# Fitting an antibody Fv to a PepSY domain

An aspartate, flanked by two threonines, sits in a short loop between two β-strands of a PepSY domain-containing protein from Thermoproteaceae. This protein is the target, and the binder is an antibody Fv. All structures and outcomes here are computed, and none has been checked by experiment.

Target sequence: MYYYEEAPIAAMGRTPAEARVYKYVECSVVEKSATALTAMCKPNTLIKIYKQEGEGVEYVVEFTDTDTGLTEKYRVDLSTAVVIRRYLESRSR

Starting Fv: VH: QVQLQESGPGLVAPSQSLSITCTVSGFSLSSYFMNWVRQPPGKGLEWLGMILQDGTAVYNSALKSRLSISKDNSKSQVFLKMNSLHTDDTARYYCARLYGSAMDYWGQGTTLTVSS VL: DIVLTQSPASLSASVGETVTITCRASGNVYNRLAWYQQKQGKSPQLLVYYGSKLADGVPSRFSGSGSGTQYSLKINSLQPDDFGSYYCQHSVWLPYTFGGGTKLEIK

Structure prediction before any mutation:
Amino acid sequence: MYYYEEAPIAAMGRTPAEARVYKYVECSVVEKSATALTAMCKPNTLIKIYKQEGEGVEYVVEFTDTDTGLTEKYRVDLSTAVVIRRYLESRSR
Amino acid sequence: QVQLQESGPGLVAPSQSLSITCTVSGFSLSSYFMNWVRQPPGKGLEWLGMILQDGTAVYNSALKSRLSISKDNSKSQVFLKMNSLHTDDTARYYCARLYGSAMDYWGQGTTLTVSS
Amino acid sequence: DIVLTQSPASLSASVGETVTITCRASGNVYNRLAWYQQKQGKSPQLLVYYGSKLADGVPSRFSGSGSGTQYSLKINSLQPDDFGSYYCQHSVWLPYTFGGGTKLEIK
Repeated sequence: MYYYEEAPIAAMGRTPAEARVYKYVECSVVEKSATALTAMCKPNTLIKIYKQEGEGVEYVVEFTDTDTGLTEKYRVDLSTAVVIRRYLESRSR
Repeated sequence: QVQLQESGPGLVAPSQSLSITCTVSGFSLSSYFMNWVRQPPGKGLEWLGMILQDGTAVYNSALKSRLSISKDNSKSQVFLKMNSLHTDDTARYYCARLYGSAMDYWGQGTTLTVSS
Repeated sequence: DIVLTQSPASLSASVGETVTITCRASGNVYNRLAWYQQKQGKSPQLLVYYGSKLADGVPSRFSGSGSGTQYSLKINSLQPDDFGSYYCQHSVWLPYTFGGGTKLEIK
């Protein structure tokens, strides 16, 4: 399990997790609750947001490649998690 | 070496619940997605849902209100539960391992008949 | 949902012939298209994944091709063991769906 590094200029004014999520245009929310959401994004990515217990870390955004099962995690604050959640819901049809 | 085997009740009355167990060997459930697929007699295949390595389950939305998929990694078992059975749920039920965006290994399937 | 339409629904052919089965998707599946063989009374077995890659142990007389919404499975020089049903399946969007199947019978 490892965390993905983002390109600096592409992430200006946004977190790395946000910059990555915005690359996905067609998504469908397949599971959600008050503190968690899972979306399937074409062609091969599951994106999960969930609250994680632990000091200093409130939320995690996971990108799972459905071809390989490889998962990459980003630790995010609440405001970032809310923005990403709203984005994924807006792309869901 | 990789083996999957489903076991279930065989015959169930309408409105009752189904519980099917998929027992695997030759690989770890913590490393693969697992799928449930059914096939009514003489008909095609219908995907029911899958469970990810971490235990998150996703479902066919047409059936989501009646389905529950879970697993026990230590027992090498995946579970399918389905409530409020109808006669059109009569089918052969398969578990299958996902790799490379395809189902590379399947169990032999177990037949469920829903009849009064 | 992405609907996969297979054609033909059934096909009769002789040993030694070459046949082609097609799968049309209602939307782009980005090569996340698999082919399965199912013999009478048996579970499906993977033949092709990613549109064109052969699964381990599958004879080279099987080949998959296509892109976007149009995919084909070709079986060269049919053998007696090749008769049965064939299904395409996509994994690009939930739910995953299968084609309606193609029954390949000996002439």

Residues are numbered sequentially along each chain, not by an antibody numbering scheme. Each round modifies the reference, meaning the best design so far. The first reference is the starting Fv, which cannot be placed reliably on the target.

## Round 1: heavy-chain Gln53Asp + light-chain Val92Ile

Predicted affinity falls. The changes put a negative charge in CDR-H2 and a slightly larger branched side chain in CDR-L3. Neither design has a dependable binding mode, so no contact accounts for the result, and the starting Fv remains the reference.

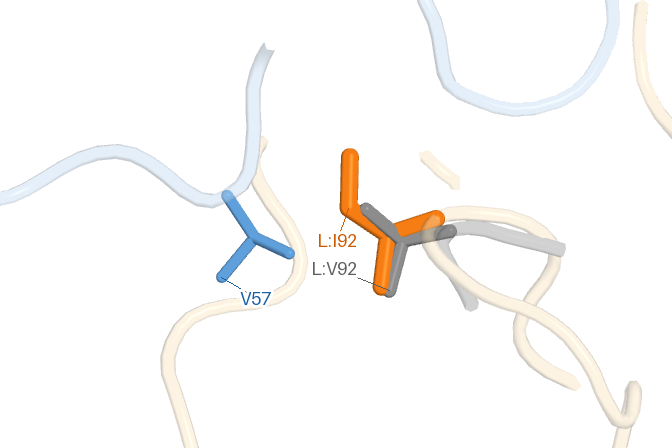
Light-chain Val92Ile near target Val57, with the old binder laid onto the new pose; in all close-ups the old side chain is gray, the new one orange and the target's residues blue. In every panel, a dashed line is a polar contact in that particular model; only those that persist from model to model count as bonds in the text.

## Round 2: heavy-chain Phe33Tyr

This change lowers predicted affinity and is dropped. It adds only a hydroxyl to an aromatic ring in CDR-H1. A hydroxyl is costly to bury without a partner, but the complex is too uncertain to show whether that happens here.

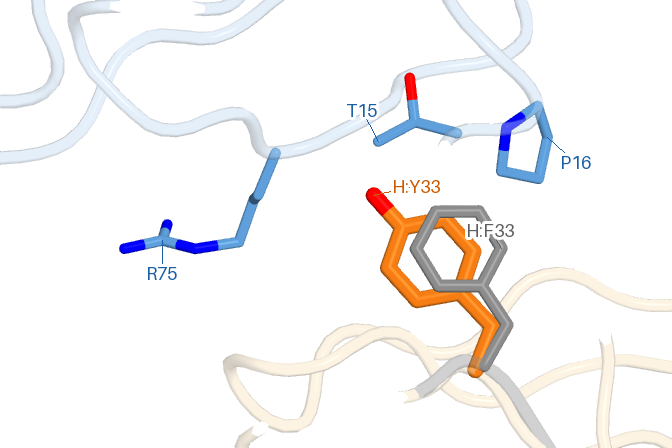
Heavy-chain Phe33Tyr with target Thr15, Pro16 and Arg75, the old binder laid onto the new pose.

## Round 3: heavy-chain Met50Ile

Predicted affinity drops, so the methionine stays. Isoleucine replaces a flexible side chain at the start of CDR-H2 with a stiffer, β-branched one. With the Fv's position still unresolved, the structural cause is unknown.

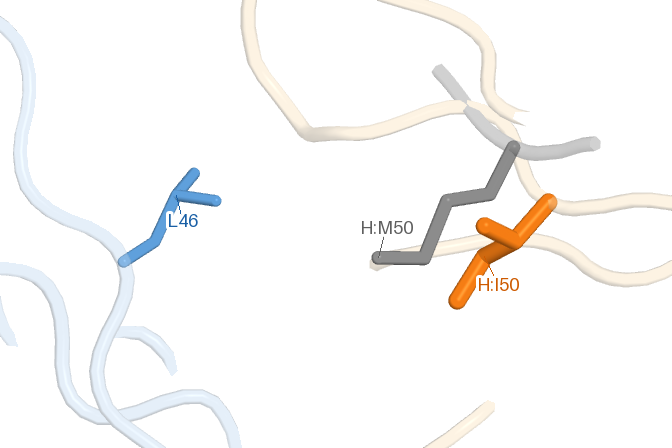
Heavy-chain Met50Ile with target Leu46.

## Round 4: heavy-chain Tyr99Asn + light-chain Arg32Met

The pair weakens predicted binding and is discarded. CDR-H3 loses an aromatic ring and CDR-L1 a positive charge. The model gives no trustworthy contacts, and the two effects cannot be separated.

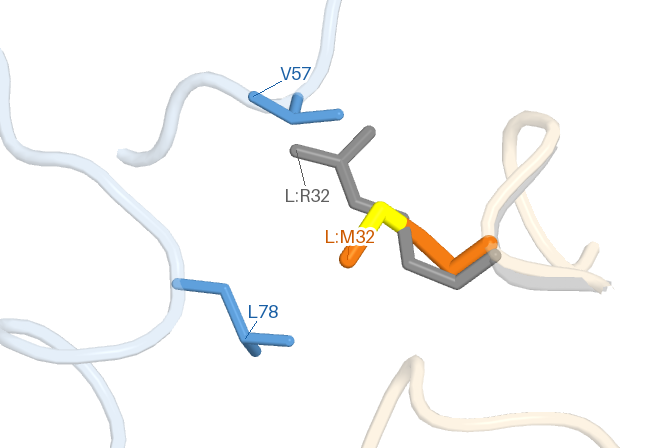
Light-chain Arg32Met with target Val57 and Leu78, the old binder laid onto the new pose.

## Round 5: heavy-chain Phe33Tyr + light-chain Tyr30His

Predicted affinity falls below that of the reference, which is retained. A smaller, more polar ring in CDR-L1 does not rescue the tyrosine already tried in CDR-H1. How the Fv meets the target remains unclear.

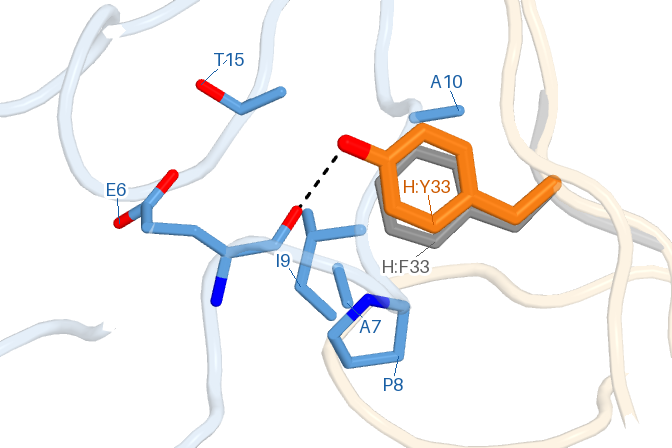
Heavy-chain Phe33Tyr with target Glu6 through Ala10 and Thr15, the old binder laid onto the new pose.

## Round 6: heavy-chain Asp54Gly + light-chain Tyr30Arg

The result is a fall in predicted affinity, and neither change is kept. Removing an acid from CDR-H2 and adding a base to CDR-L1 makes the Fv more positive, but yields no credible docking to interpret.

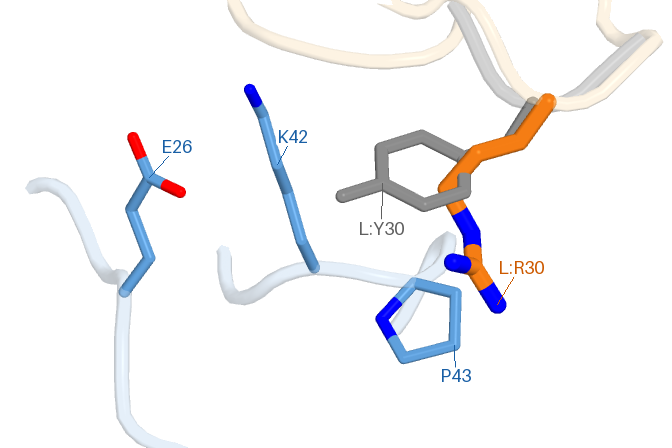
Light-chain Tyr30Arg with target Glu26, Lys42 and Pro43.

## Round 7: heavy-chain Asp54Tyr + Val58Leu

Predicted affinity rises, and this design becomes the reference. The model now places the Fv in a definite position. Heavy-chain Tyr54 lies against target Thr71, while heavy-chain Leu58 meets target Leu46.

Both changes give CDR-H2 more nonpolar surface to lay across the target's strands. A ring can cover a threonine, and two leucines can shield each other from water. Either change, or both, may be responsible for the gain.

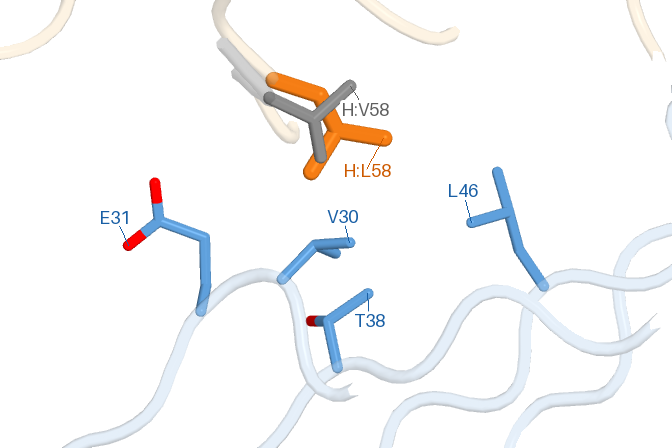
Heavy-chain Val58Leu with target Val30, Glu31, Thr38 and Leu46.

## Round 8: heavy-chain Phe33Leu

Predicted affinity rises sharply, and the leucine is carried forward. In CDR-H1 it touches the same target residues as the phenylalanine did: Thr64, Thr66 and Gly69, in and beside the aspartate-bearing loop.

The differences appear next door. Heavy-chain Gln53 shifts its hydrogen bond from the backbone of target Gly69 to that of Thr71, and settles against the threonine. Heavy-chain Tyr54 now also reaches target Lys73. The smaller leucine probably lets CDR-H2 seat better, which would show how a residue can matter through its neighbors' contacts.

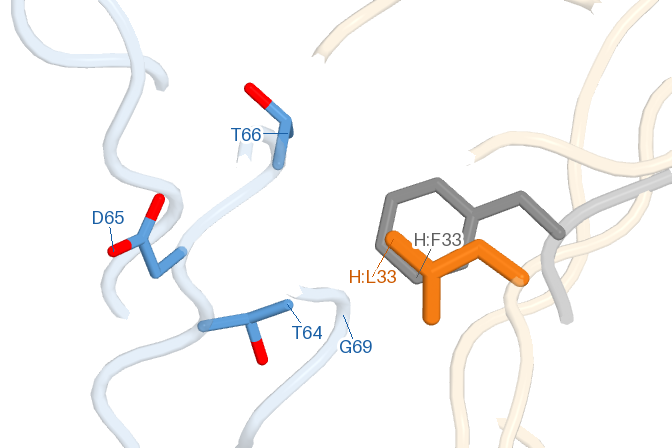
Heavy-chain Phe33Leu with target Thr64, Asp65, Thr66 and Gly69.

## Round 9: heavy-chain Gln53Lys + Tyr54Asp

The pair causes a steep fall in predicted affinity and is rejected. Heavy-chain Gln53 had hydrogen-bonded to both the backbone and the side chain of target Thr71. The lysine instead rests on target Gly69 and bonds to its backbone.

Heavy-chain Asp54 gives up the tyrosine's contact with target Thr71 and Lys73. It forms a salt bridge with target Lys48, but also approaches the like charge of target Glu62. On this patch of mixed charge, the ion pair apparently cannot repay the repulsion and the lost grip on Thr71. Nor is a new contact between heavy-chain Leu58 and target Val30 enough.

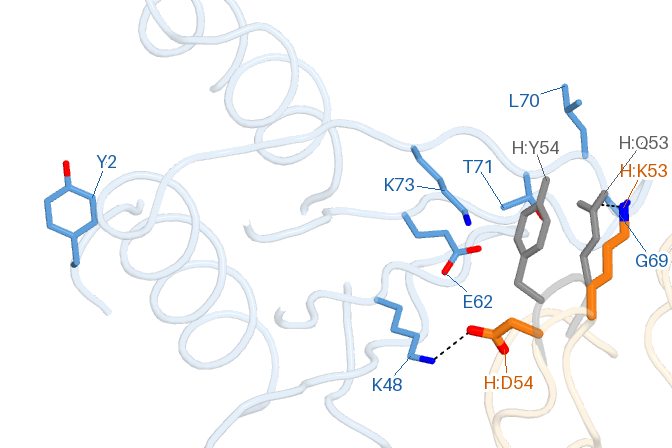
Heavy-chain Gln53Lys + Tyr54Asp with target Lys48, Glu62, Gly69, Thr71 and Lys73.

## Round 10: heavy-chain Gln53Pro

With proline here, predicted affinity falls, and the glutamine is retained. Its hydrogen bonds to target Thr71 disappear, and proline only grazes target Thr64, Gly69 and Thr71. This single change suggests that the position needs a polar side chain able to reach Thr71, although proline may also constrain the shape of CDR-H2.

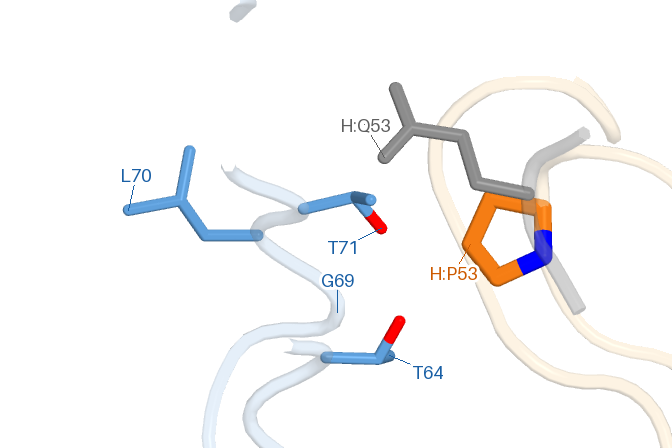
Heavy-chain Gln53Pro with target Thr64, Gly69, Leu70 and Thr71.

## Round 11: heavy-chain Gly100Arg + light-chain Tyr30Asn

Predicted affinity rises, making this the new reference. In CDR-H3, Arg100 keeps the glycine's backbone-to-backbone hydrogen bond with target Asp67, and its side chain adds no evident contact. In CDR-L1, Tyr30 had leaned on target Lys42 and Pro43. The asparagine stays against Lys42 and accepts a hydrogen bond from it, as does the backbone of light-chain Asn28.

There are losses too. Heavy-chain Tyr99 leaves target Thr68, heavy-chain Ser101 loses its bond to the backbone of target Asp67, and light-chain Val92 leaves target Pro43. Better polar pairing around Lys42 plausibly outweighs these, but the arginine may share the credit.

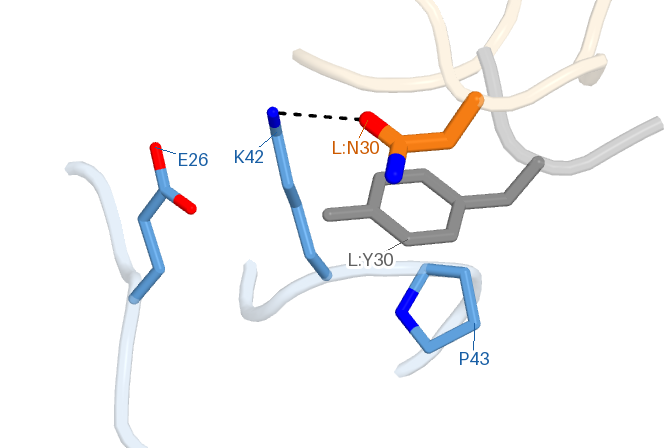
Light-chain Tyr30Asn with target Glu26, Lys42 and Pro43.

## Round 12: heavy-chain Leu98Asn + light-chain Leu94Phe

Predicted affinity falls a long way, and the reference stands. In CDR-H3, Asn98 trades the leucine's packing against target Thr66 for a hydrogen bond to its backbone. In CDR-L3, Phe94 keeps the leucine's contact with target Val30 and extends to Leu46. Hydrogen bonds also form from heavy-chain Gln53 to target Thr71 and from light-chain Arg32 to target Asn44.

However, heavy-chain Ser101 loses backbone and side-chain hydrogen bonds with target Thr66, and heavy-chain Leu52 parts from target Thr64. The asparagine may compete with the serine, or the larger ring may shift the Fv. Either way, the new contacts seem worth less than those displaced.

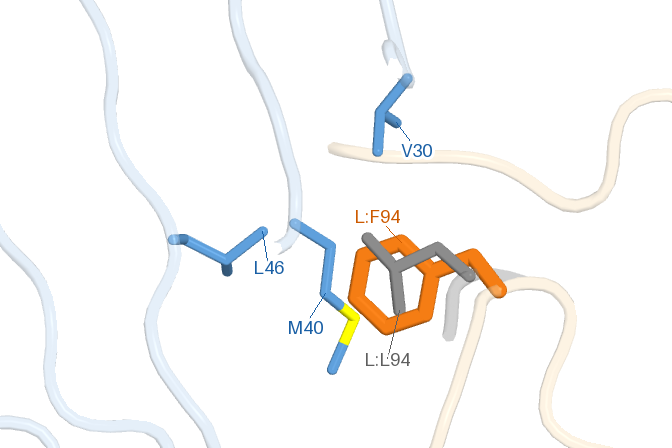
Light-chain Leu94Phe with target Val30, Met40 and Leu46.

## Round 13: heavy-chain Leu33Tyr + Leu98Tyr

A large drop in predicted affinity rules this pair out. The model can no longer position the Fv with confidence. In the reference, both leucines press against target Thr66, and heavy-chain Leu33 also covers target Thr64 and Gly69. Two bulky rings probably crowd this space, a reading consistent with leucine's advantage over phenylalanine at heavy-chain position 33.

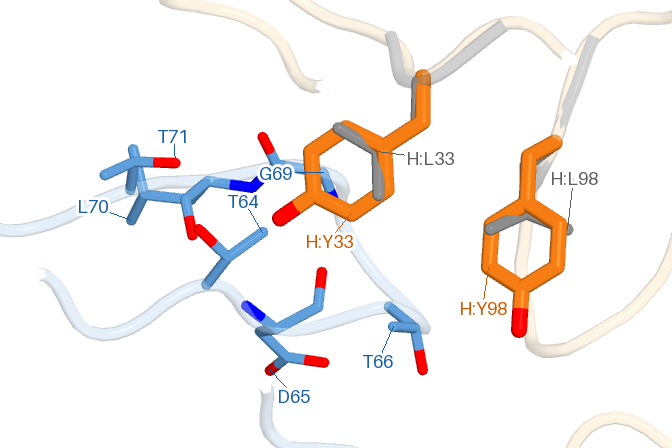
Heavy-chain Leu33Tyr + Leu98Tyr with target Thr64 through Thr66 and Gly69 through Thr71, the variant laid onto the earlier design's pose.

## Round 14: heavy-chain Leu98Val + Tyr99Ile

These changes reduce predicted affinity and are set aside. The shorter valine scarcely reaches target Thr66, while the isoleucine, like the tyrosine before it, only brushes target Asp67. Light-chain Asn28 and Asn30 lose their hydrogen bonds to target Lys42, though light-chain Arg32 gains one to the backbone of target Pro43. Looser packing at CDR-H3 may alter how the whole Fv sits.

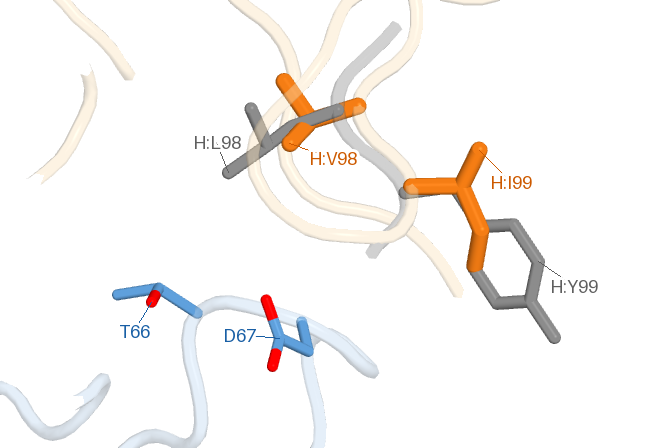
Heavy-chain Leu98Val + Tyr99Ile with target Thr66 and Asp67.

## Round 15: heavy-chain Tyr54Ser + Arg100Gly

Predicted affinity falls markedly, leaving the reference unchanged. Heavy-chain Ser54 forms a hydrogen bond with target Glu62 but abandons the tyrosine's cover of target Thr71 and Lys73. Heavy-chain Gly100 preserves the backbone bond to target Asp67.

Elsewhere on the heavy chain, Gln53 swaps its bond from the backbone of target Thr71 to the side chain, Leu33 loses target Thr66, and Leu52 loses target Thr64. The missing ring is the likelier cause, echoing round 9, although the arginine's removal is not tested alone.

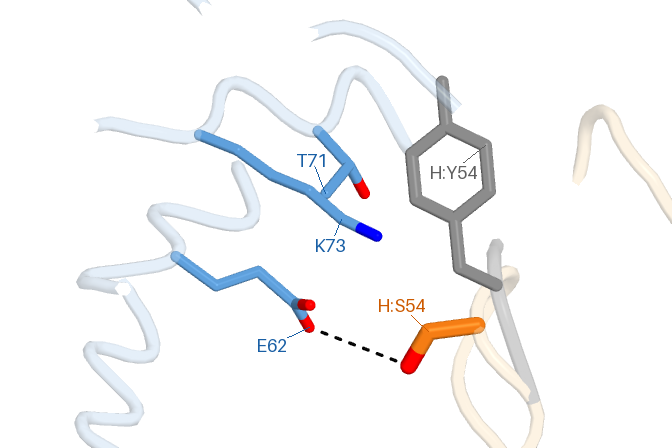
Heavy-chain Tyr54Ser with target Glu62, Thr71 and Lys73.

## The resulting design

The best design is that of round 11, with predicted affinity far above the start and a confidently modelled interface. It carries heavy-chain Phe33Leu + Asp54Tyr + Val58Leu + Gly100Arg and light-chain Tyr30Asn.

Final Fv: VH: QVQLQESGPGLVAPSQSLSITCTVSGFSLSSYLMNWVRQPPGKGLEWLGMILQYGTALYNSALKSRLSISKDNSKSQVFLKMNSLHTDDTARYYCARLYRSAMDYWGQGTTLTVSS VL: DIVLTQSPASLSASVGETVTITCRASGNVNNRLAWYQQKQGKSPQLLVYYGSKLADGVPSRFSGSGSGTQYSLKINSLQPDDFGSYYCQHSVWLPYTFGGGTKLEIK

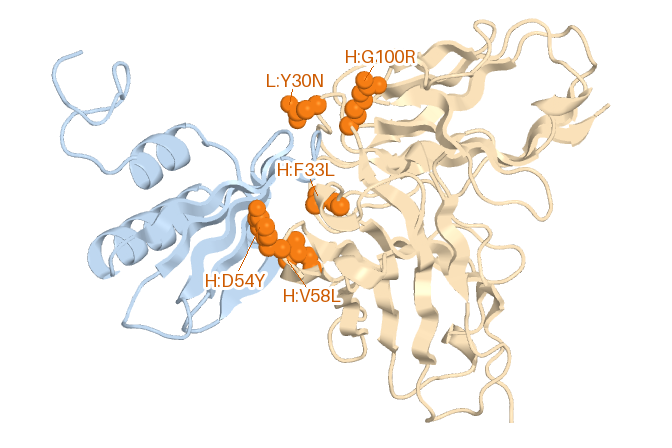
The whole final complex, with the target pale blue, the binder pale orange and the side chains that differ from the start as orange spheres.

## What the target wants from a binder

The predictions favor medium-sized aliphatic side chains around target Thr64, Thr66 and Gly69, supplied by heavy-chain Leu33, Leu52 and Leu98. Leucine at position 33 is the clearest individual gain. Beside this cluster, target Asp67 is held by hydrogen bonds from heavy-chain Ser101, the backbone of heavy-chain Arg100 and light-chain Tyr50, and by a salt bridge with light-chain Arg32.

Along the strands, the models favor glutamine at heavy-chain 53 to bond with target Thr71, an aromatic ring at heavy-chain 54 across target Thr71 and Lys73, and leucine at heavy-chain 58 against target Thr38 and Leu46. At target Lys42, they favor a small hydrogen-bond acceptor at light-chain 30. Light-chain Trp93 spans target Glu26 to Ser28 and Met40 to Lys42, and heavy-chain Lys64 pairs with target Glu31, though neither binder residue is varied.

The predictions argue against aromatic bulk at heavy-chain 33 and proline at heavy-chain 53. More tentatively, since the evidence comes from paired changes, they disfavor small polar or acidic residues at heavy-chain 54 and larger, shorter or polar replacements for heavy-chain Leu98. On this surface, a new hydrogen bond or salt bridge is not expected to compensate for disturbing the fit around target Thr66 and Thr71.